The target here is an IraD/Gp25-like domain-containing protein from bacteria, possibly one domain of a longer chain. The family takes part of its name from gp25, a baseplate protein of phage T4.

Target sequence: MTRGMSRDSGKELKGIDHLRQSITDILTTPVGTRVWRRDYGSRLPRLVDRPINQSLIVDLVAATAEALDRWEPRLKLEKVRIVSASAAGQVELNLIGYYIPEGRRITLEGLVVS

The binder is an antibody Fv, a heavy and a light variable domain, marked H: and L: below. Numbering runs straight along each chain, not by an antibody scheme.

Starting binder: VH: QVQLQESGPGLVKPSETLSLTCTVSGGSISILSDQWGWIRQPPGKGLEWIGSIYYDGRALYNPSLKSRVTISVDTSKNQFSLKMNSMTAADTAVYYCARLTLGFSRYRSKSYYYYFDYWGQGTLVTVSS VL: QSALTQPPSVSGAPGQRVAISCTGSSANIGAGNYVHWYQQLPRTAPKLLIYGNNQRPSGVPDRFSGSQSGTSASLVITGLQPEDEADYFCQSYDSSTKAEVFGTGTKVTVL

This is the structural model for those sequences.
């Protein structure tokens, strides 16, 4: 049992770690698959099987912004960078935005959606 | 903090080929949504886009220069390059490399655009006998 | 030979407001293509100042603002400071030539 252990830098990182987990859940959950919240999630999982071209890149950015604007109010999203997209249906992306609870801009790298 | 650095000769003879390389550090050139561009600026004058390239080798060129320009990318070295044939005195300029990044706006009928967010320091190329 | 026209120079005293116009055509700004602005301090590379007509990247003071209407765009500097003395370039995409195009450039002088 670990009682009384705390680390101030760990508390801040846990806050952003929780944000990262929420974002990953939102983006990887196909819209319509959550019984008690049918509109929760994103359309990203249904996009990742399409041929890789500029139209897909634009759609990936739009789908990310739509989902996070609706479901993650702690982040005011400013930018999405599509790092890679594979024929196996995996997308890696980086997000830049304003993290409202701490009043600062952050970058979330290495977010994978499949 | 992506950094770009141009390298190549500062002096080129008329009719010869300019060859420049841009080395990218602090980030990967292999980003699907990015383009990598070349821009030039004659001394005391404005900026002219030469062309840009995606990391998969798809290149876009200024139509006024397309007949004599080739842009290439070497992902293994995290570099991209410019070749410009048939140089003349009018091509004397500072040459910049830069990253073009994809922007998104939710509030306009056109939702997407590219802009230059990081620039190299530039390298002066003089075309002289 | 740029597609976008800017005044060659504007000037103002410290604390004043200056505006820089960027005039395009129906093939670029008038086609709904976005305008971006770059600041070039003496003997340095250009630096992104405004993107997407009116967005400021991190680190750019709010005294810089951009707008777009019709075939034109404008950069406004309020509270002009000596360090704002630089060349300013607008940039957009030209749909007819499929080329990135820059403005002719404006030198801002602080009196």
């Amino acid at each position: 049992m670990t009682r009384g252990m705390s680390r101030d830098s760990g508390k801040e990182l846990k806050g952003i770690d929780h944000l990262r987990q929420s974002i990953t859940d939102i983006l990887t959950t196909p819209v319509g698959t959550r019984v008690w919240r049918r509109d929760y999630g994103s359309r990203l999982p249904r996009l990742v099987d399409r041929p890789i071209n500029q139209s897909l890149i634009v759609d990936l950015v739009a789908a990310t912004a739509e989902a996070l604007d609706r479901w993650e109010p702690r982040l005011k999203l400013e930018k999405v960078r599509i790092v890679s997209a594979s024929a196996a249906g995996q997308v890696e992306l980086n997000l830049i935005g304003y993290y409202i609870p701490e009043g600062r801009r952050i970058t979330l790298e290495g977010l994978v959606v499949s | 903090q992506v950094q770009l650095q141009e390298s190549g000769p500062g002096l080129v003879k008329p009719s010869e080929t300019l060859s420049l390389t841009c080395t990218v550090s602090g980030g990967s050139i292999s980003i699907l949504s990015d383009q990598w561009g070349w821009i030039r600026q004659p001394p005391g004058k404005g900026l002219e886009w030469i062309g840009s390239i995606y990391y998969d080798g798809r290149a876009l060129y200024n139509p006024s220069l397309k007949s004599r320009v080739t842009i290439s990318v070497d992902t293994s070295k995290n570099q991209f390059s410019l070749k410009m044939n048939s140089m003349t005195a009018a091509d004397t300029a500072v040459y910049y490399c830069a990253r073009l990044t994809l922007g998104f706006s939710r509030y306009r009928s056109k939702s997407y655009y590219y802009y230059f967010d990081y620039w190299g320091q530039g390298t002066l190329v003089t075309v002289s006998s | 030979q740029s597609a976008l026209t800017q005044p060659p120079s504007v000037s103002g005293a410290p604390g004043q407001r200056v505006a820089i116009s960027c005039t395009g055509s129906s093939a670029n700004i008038g086609a709904g293509n976005y305008v971006h602005w770059y600041q070039q301090l003496p003997r340095t590379a250009p630096k992104l100042l405004i993107y997407g007509n009116n967005q400021r990247p991190s680190g750019v003071p709010d005294r810089f603002s951009g707008s777009q209407s019709g075939t034109s765009a404008s950069l406004v500097i309020t509270g002009l400071q000596p360090e704002d003395e630089a060349d300013y370039f607008c940039q957009s995409y030209d749909s007819s030539t499929k080329a990135e195009v820059f403005g002719t450039g404006t030198k801002v002088t602080v009196l």

The site combines a helix face (Gln54 to Asp69) with neighboring strands (Lys76 to Ala85), plus Ile52 and Asn53 in a loop and Arg105 on another strand. It has greasy patches from Ile, Val and Ala, a positive stretch at Lys79 and Arg81, and acidic Asp59, Glu66 and Asp69 on the helix. The structures are models, and every statement about binding is a computed judgement drawn from how a structure predictor rated the interface; nothing was measured. Each round changed the current lead, and its edits were kept only if the prediction improved.

The first round paired H:T101D with H:D117E, both in CDR-H3. H:Thr101 hydrogen-bonded to target Lys79 and packed against it, while H:Asp117 had no steady contact. Carrying both edits, the complex appeared more stable than the current lead in the model, so they were carried forward. H:Asp101 and H:Glu117 each formed a salt bridge with Lys79, at the cost of a backbone hydrogen bond from H:Leu102. Two acids meeting one lysine is a likely reason for the gain.

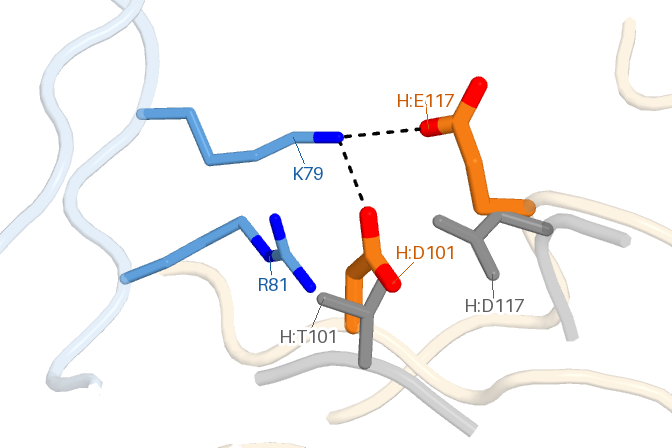
H:T101D and H:D117E beside target Lys79 and Arg81, with old side chains in gray, new ones in orange and target residues in blue. Dashes in these pictures mark polar contacts in a single prediction; only those that persist from model to model count as bonds in the text.

Next came H:F104H with H:Y114A. H:Phe104 lay across target Val61, Ala65, Leu77, Lys79 and Val80, and H:Tyr114 hydrogen-bonded to Gln54. The double variant's affinity probably stayed level with the current lead, which was left unchanged. H:His104 kept Ala65 and Leu77, touched Glu78, and hydrogen-bonded to the backbone of Leu77 and Glu78. H:Ala114 touched nothing steadily, and H:Tyr112 and H:Tyr115 lost contacts too. The new polar contacts may have offset those losses.

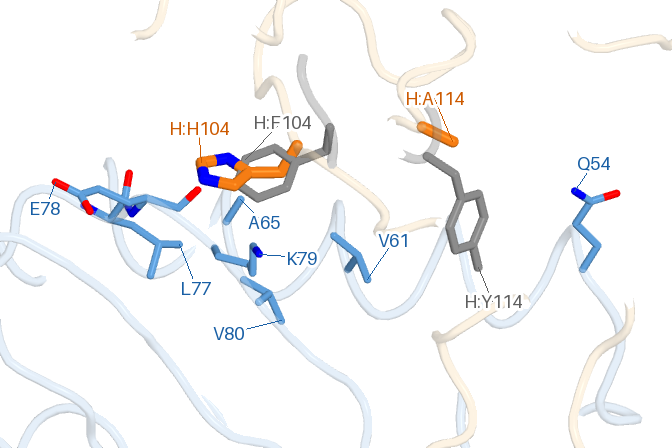
H:F104H and H:Y114A near target Gln54, Val61, Ala65, Leu77, Glu78, Lys79 and Val80.

The following round tried H:L32K and H:Y112R. H:Leu32, in CDR-H1, sat among target Ile52, Ile57, Ile82, Ser84 and Ala85, with backbone hydrogen bonds to Ile82 and Val83; H:Tyr112 packed on Val58. If these two edits were made, binding would probably be badly compromised, so neither was kept. H:Lys32 lost its isoleucine contacts and the backbone bond to Val83, while H:Arg112 still reached Val58. A charged lysine probably suits that greasy pocket poorly, though the pair was never separated.

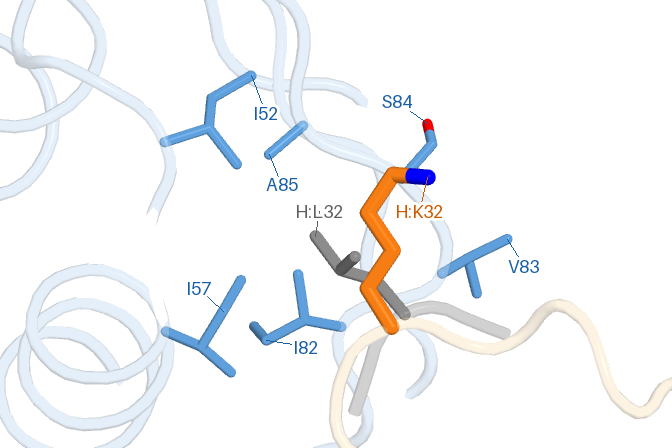
H:L32K against target Ile52, Ile57, Ile82, Val83, Ser84 and Ala85.

H:F104W and H:Y112L were then made together, at the same Phe that spanned helix and strands and the same Tyr on Val58. With both, predicted binding weakened greatly, and the lead stood. H:Trp104 kept only Ala65 and Leu77, while H:Leu112 packed on Val58 and Val61. Hydrogen bonds from H:Arg106 to the Leu77 backbone and from H:Tyr114 to Gln54 disappeared. Similar losses had been tolerated with H:F104H and H:Y114A, so the contacts alone don't explain the size of this drop.

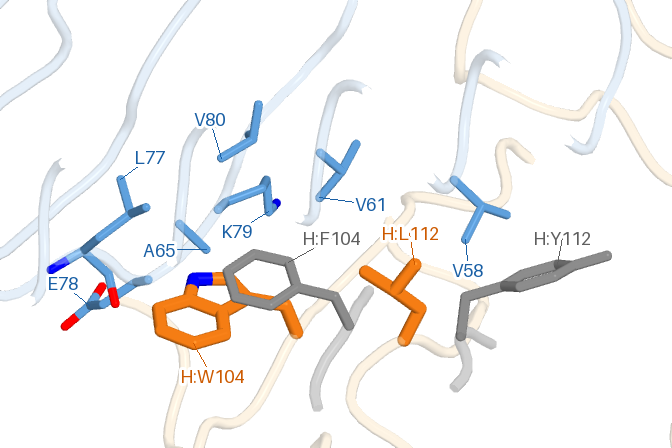
H:F104W and H:Y112L with target Val58, Val61, Ala65, Leu77, Glu78, Lys79 and Val80.

Back in CDR-H1, the next round was H:I31T with H:L32I. H:Ile31 packed on target Val83, and H:Leu32 filled the pocket described above. Carrying the pair, the complex appeared as stable as the current lead, which therefore stayed put. H:Thr31 still met Val83. H:Ile32 gave up Ile52, picked up Val83 and kept both backbone hydrogen bonds. Leu and Ile are both greasy and similar in size, which probably explains the tolerance at 32.

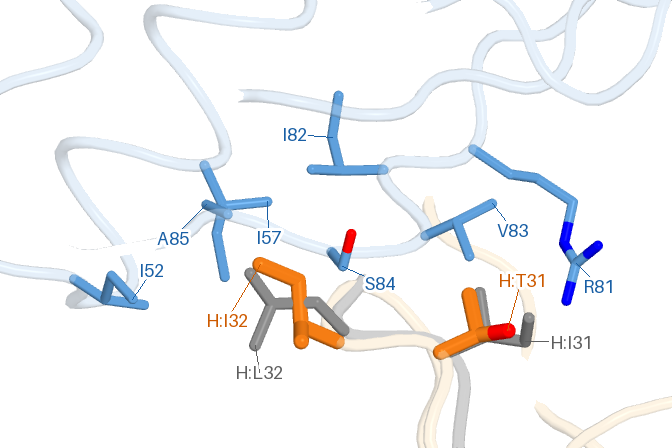
H:I31T and H:L32I near target Ile52, Ile57, Arg81, Ile82, Val83, Ser84 and Ala85.

Four edits followed at once: H:D34E, H:R58F, H:D101N and H:Y114T. H:Asp34 held a salt bridge to target Arg81, H:Asp101 held one to Lys79, H:Tyr114 hydrogen-bonded to Gln54, and H:Arg58 only grazed Gln54 and Ile57. The quadruple variant's affinity probably sank far below the current lead, and all four edits were dropped. H:Glu34 kept the Arg81 bridge, but H:Asn101 made only slight contact with Lys79 and H:Thr114 made none. H:Tyr115 also lost its bond to Lys79. Asn carries no charge to pair with lysine, a plausible contributor among several.

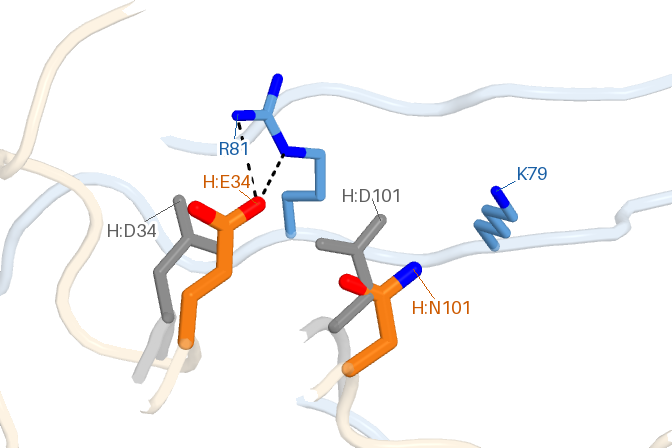
H:D34E and H:D101N facing target Lys79 and Arg81.

Position 34 came up again in H:D34W, alongside H:R58T. The starting contacts were the same: the Asp34 salt bridge to target Arg81, and the marginal Arg58. If both edits were made, binding would probably be severely compromised, so the lead kept its Asp and Arg. H:Trp34 packed on Arg81 but could not replace the salt bridge, and H:Thr58 touched nothing. The H:Asp101 bridge to Lys79 vanished as well. Losing acid-base pairing with the positive patch is the likeliest reason.

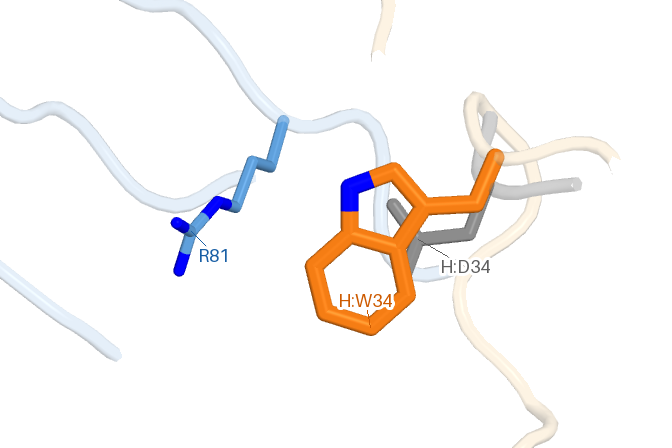
H:D34W stacked near target Arg81.

The next set was H:L60K, H:S105N, H:S109P and H:K110R. Only H:Lys110 was near the target, lightly, at Val58 and Asp59; the other three had no steady contact. With all four, predicted binding improved, and they joined the lead. H:Pro109 now packed on Ala62 and Ala65, H:Arg110 formed a salt bridge with Asp59, and the backbone of L:Arg56 hydrogen-bonded to Arg105. H:Arg106 lost its packing on Asp69 and its bond to the Leu77 backbone. The new helix contacts probably helped; H:Lys60 and H:Asn105 still touched nothing.

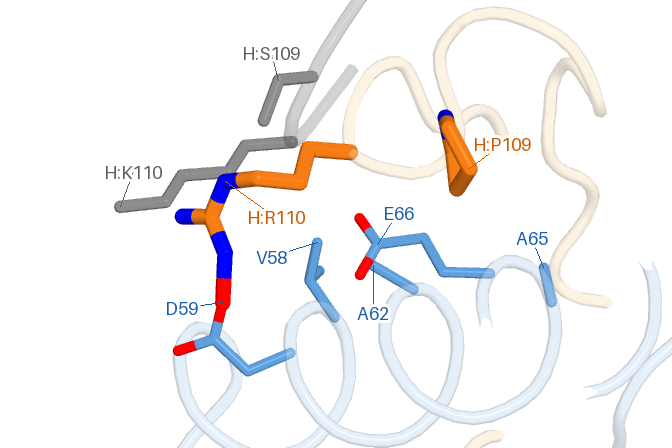
H:S109P and H:K110R along the target helix at Val58, Asp59, Ala62, Ala65 and Glu66.

A mixed round put H:L102M, H:Y112M and H:Y115N together with L:R56L. H:Leu102 made light contact with several residues from target Gln54 to Val80, H:Tyr112 packed on Val58, H:Tyr115 hydrogen-bonded to Lys79, and L:Arg56 had its new backbone bond. Carrying these edits, the complex appeared far less stable than the current lead in the prediction, and none was kept. The methionines still packed on Ile57, Val58 and Val61, but H:Asn115 barely met Lys79 and L:Leu56 met nothing. Asn is shorter than Tyr, which may account for the lost reach at 115.

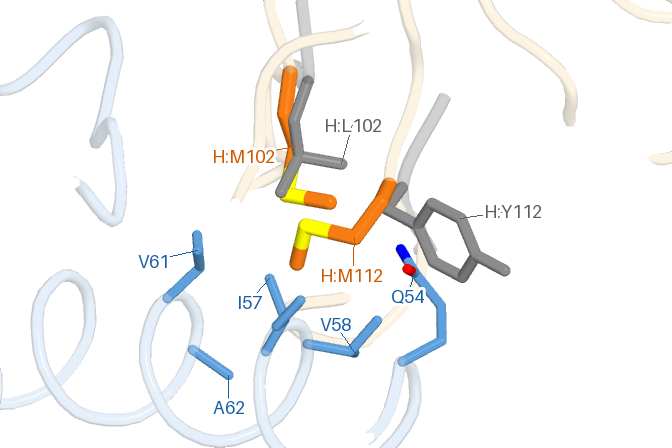
H:L102M and H:Y112M over target Gln54, Ile57, Val58, Val61 and Ala62.

Then came H:I31V and H:Y54Q. H:Ile31 packed on target Arg81 and Val83, and H:Tyr54 hydrogen-bonded to Gln54. The double variant's affinity probably rose above the current lead, so both edits were adopted. H:Val31 kept Val83, and H:Gln54 made only slight contact with the target's Gln54. Neighboring H:Tyr55 now packed on Ile52 and Ile57, while H:Leu32 let go of Ile52. That added greasy contact may have helped, but the contacts don't settle which edit mattered.

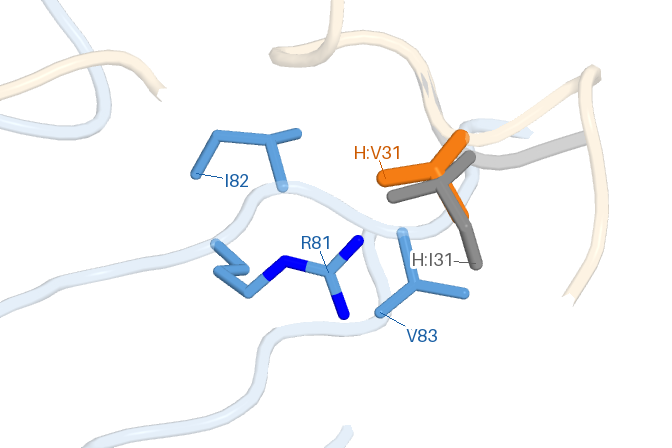
H:I31V beside target Arg81, Ile82 and Val83.

H:V31I, H:S33L, H:P109I and H:Y114L were tested next. H:Val31 packed on target Val83, H:Pro109 on Ala62 and Ala65, and H:Tyr114 hydrogen-bonded to Gln54. H:Ser33 bonded to the Ile82 backbone through both its backbone and its side chain. If all four were made, binding would probably be drastically compromised, and the lead was untouched. The model could not settle on a reliable placement, so no new contacts can be read. Leu at 33 cannot make the serine side chain's hydrogen bond, a possible cause.

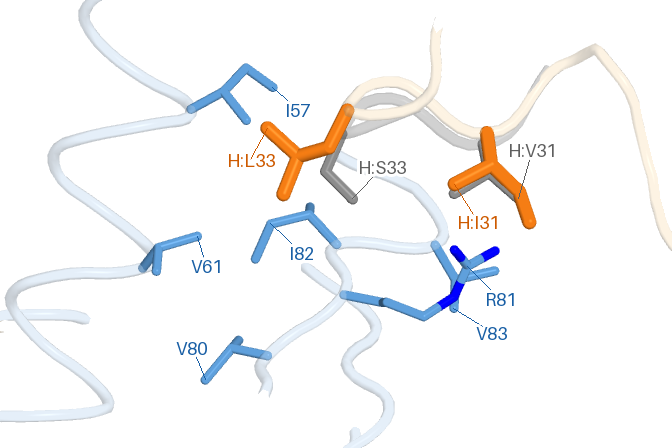
H:V31I and H:S33L near target Ile57, Val61, Val80, Arg81, Ile82 and Val83.

H:D34E returned, this time with H:L102W. H:Asp34 bridged target Arg81, and H:Leu102 lightly touched Ile57, Val61, Lys79 and Val80. With both edits, predicted binding weakened plainly, and they were set aside. H:Glu34 again kept its salt bridge, and H:Trp102 packed on Gln54, Ile57, Val58 and Val61. However, H:Tyr55 lost Ile52 and Ile57, and H:Leu32 lost its backbone bond to Val83. The bulkier Trp may have gained contact at its neighbors' expense.

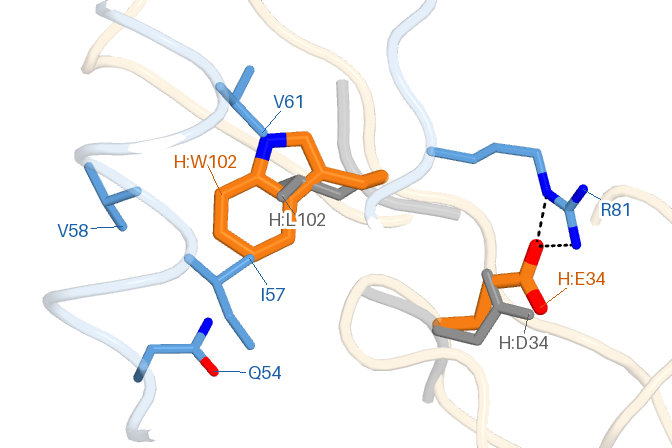
H:D34E and H:L102W around target Gln54, Ile57, Val58, Val61 and Arg81.

The next round combined H:R99Y, H:F104W, H:Y115R and L:R56H. H:Arg99 sat near the like-charged target Lys79 and Arg81, H:Phe104 spanned Val61 to Lys79, H:Tyr115 bonded to Lys79, and L:Arg56 used its backbone on Arg105. Carrying them, the complex appeared far less stable than the current lead, and the edits were rejected. H:Tyr99 gained a hydrogen bond to Lys79 and H:Trp104 kept its full footprint, but H:Arg115 and L:His56 lost their contacts, as did H:Val31 and H:Tyr55. An arginine at 115 probably suits this positive patch badly.

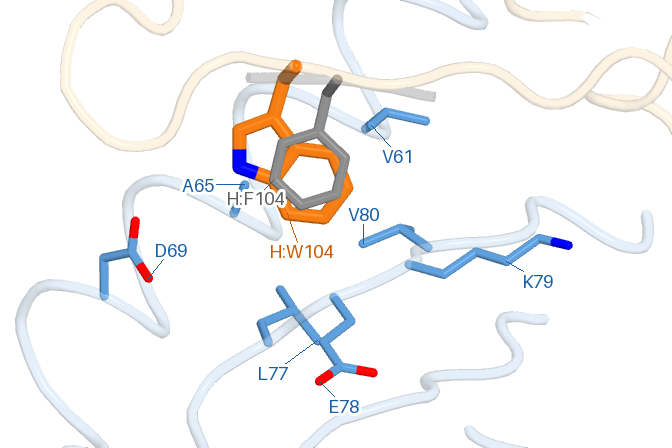
H:F104W across target Val61, Ala65, Asp69, Leu77, Glu78, Lys79 and Val80.

Last were H:S30K, H:V31L, H:Q54M and H:D101N. H:Ser30 and H:Gln54 made only slight contact, with target Val83 and Gln54 respectively; H:Val31 packed on Val83, and H:Asp101 bridged Lys79. The variant's affinity probably sank far below the current lead, so nothing changed. H:Leu31 kept Val83, but H:Asn101 lost the salt bridge and H:Tyr55 lost both isoleucines. The missing charge at 101 is again a plausible contributor.

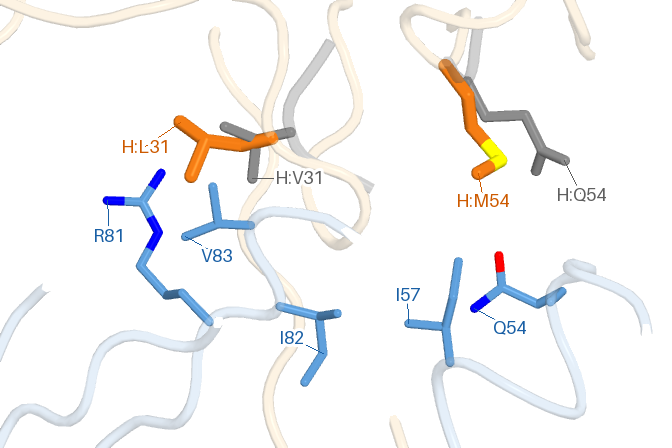
H:V31L and H:Q54M near target Gln54, Ile57, Arg81, Ile82 and Val83.

The best design overall was therefore the one carrying H:T101D, H:D117E, H:L60K, H:S105N, H:S109P, H:K110R, H:I31V and H:Y54Q, with predicted binding far better than the start.

Final binder: VH: QVQLQESGPGLVKPSETLSLTCTVSGGSISVLSDQWGWIRQPPGKGLEWIGSIQYDGRAKYNPSLKSRVTISVDTSKNQFSLKMNSMTAADTAVYYCARLDLGFNRYRPRSYYYYFEYWGQGTLVTVSS VL: QSALTQPPSVSGAPGQRVAISCTGSSANIGAGNYVHWYQQLPRTAPKLLIYGNNQRPSGVPDRFSGSQSGTSASLVITGLQPEDEADYFCQSYDSSTKAEVFGTGTKVTVL

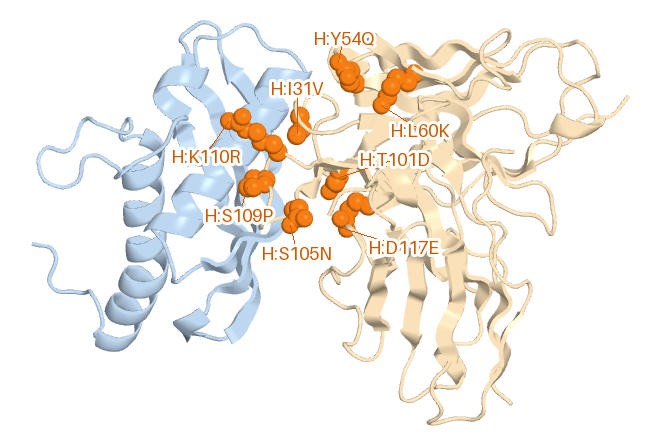
The whole final complex, with the target in pale blue, the binder in pale orange and the side chains that differ from the start as orange spheres.

So what does this target want? The predictions favor acids facing Lys79 and Arg81: Asp at H:101, Glu at H:117 and Asp at H:34. Glu at H:34 kept its bridge but appeared only in losing combinations. Avoid neutral Asn at H:101 and Trp at H:34. On the acidic helix, Arg at H:110 suits Asp59, and H:Arg106 pairs with Asp69.

For the greasy pocket, keep Leu or Ile at H:32, not Lys, and a small or medium side chain at H:31, where Val, Ile and Thr all reached Val83. Ser at H:33 looks worth keeping for its bonds to Ile82, and Pro at H:109 for the helix alanines. Keep Tyr at H:112: Arg, Leu and Met all failed there, though always in company. Tyr at H:115 also looks safer than Asn or Arg. Phe at H:104 is a sound default; His held level alongside H:Y114A, while Trp lost in both combinations. That same level result suggests the Tyr114 bond to Gln54 is dispensable in some settings. Finally, leave L:Arg56 alone, since both replacements lost its backbone bond, though other edits were present each time.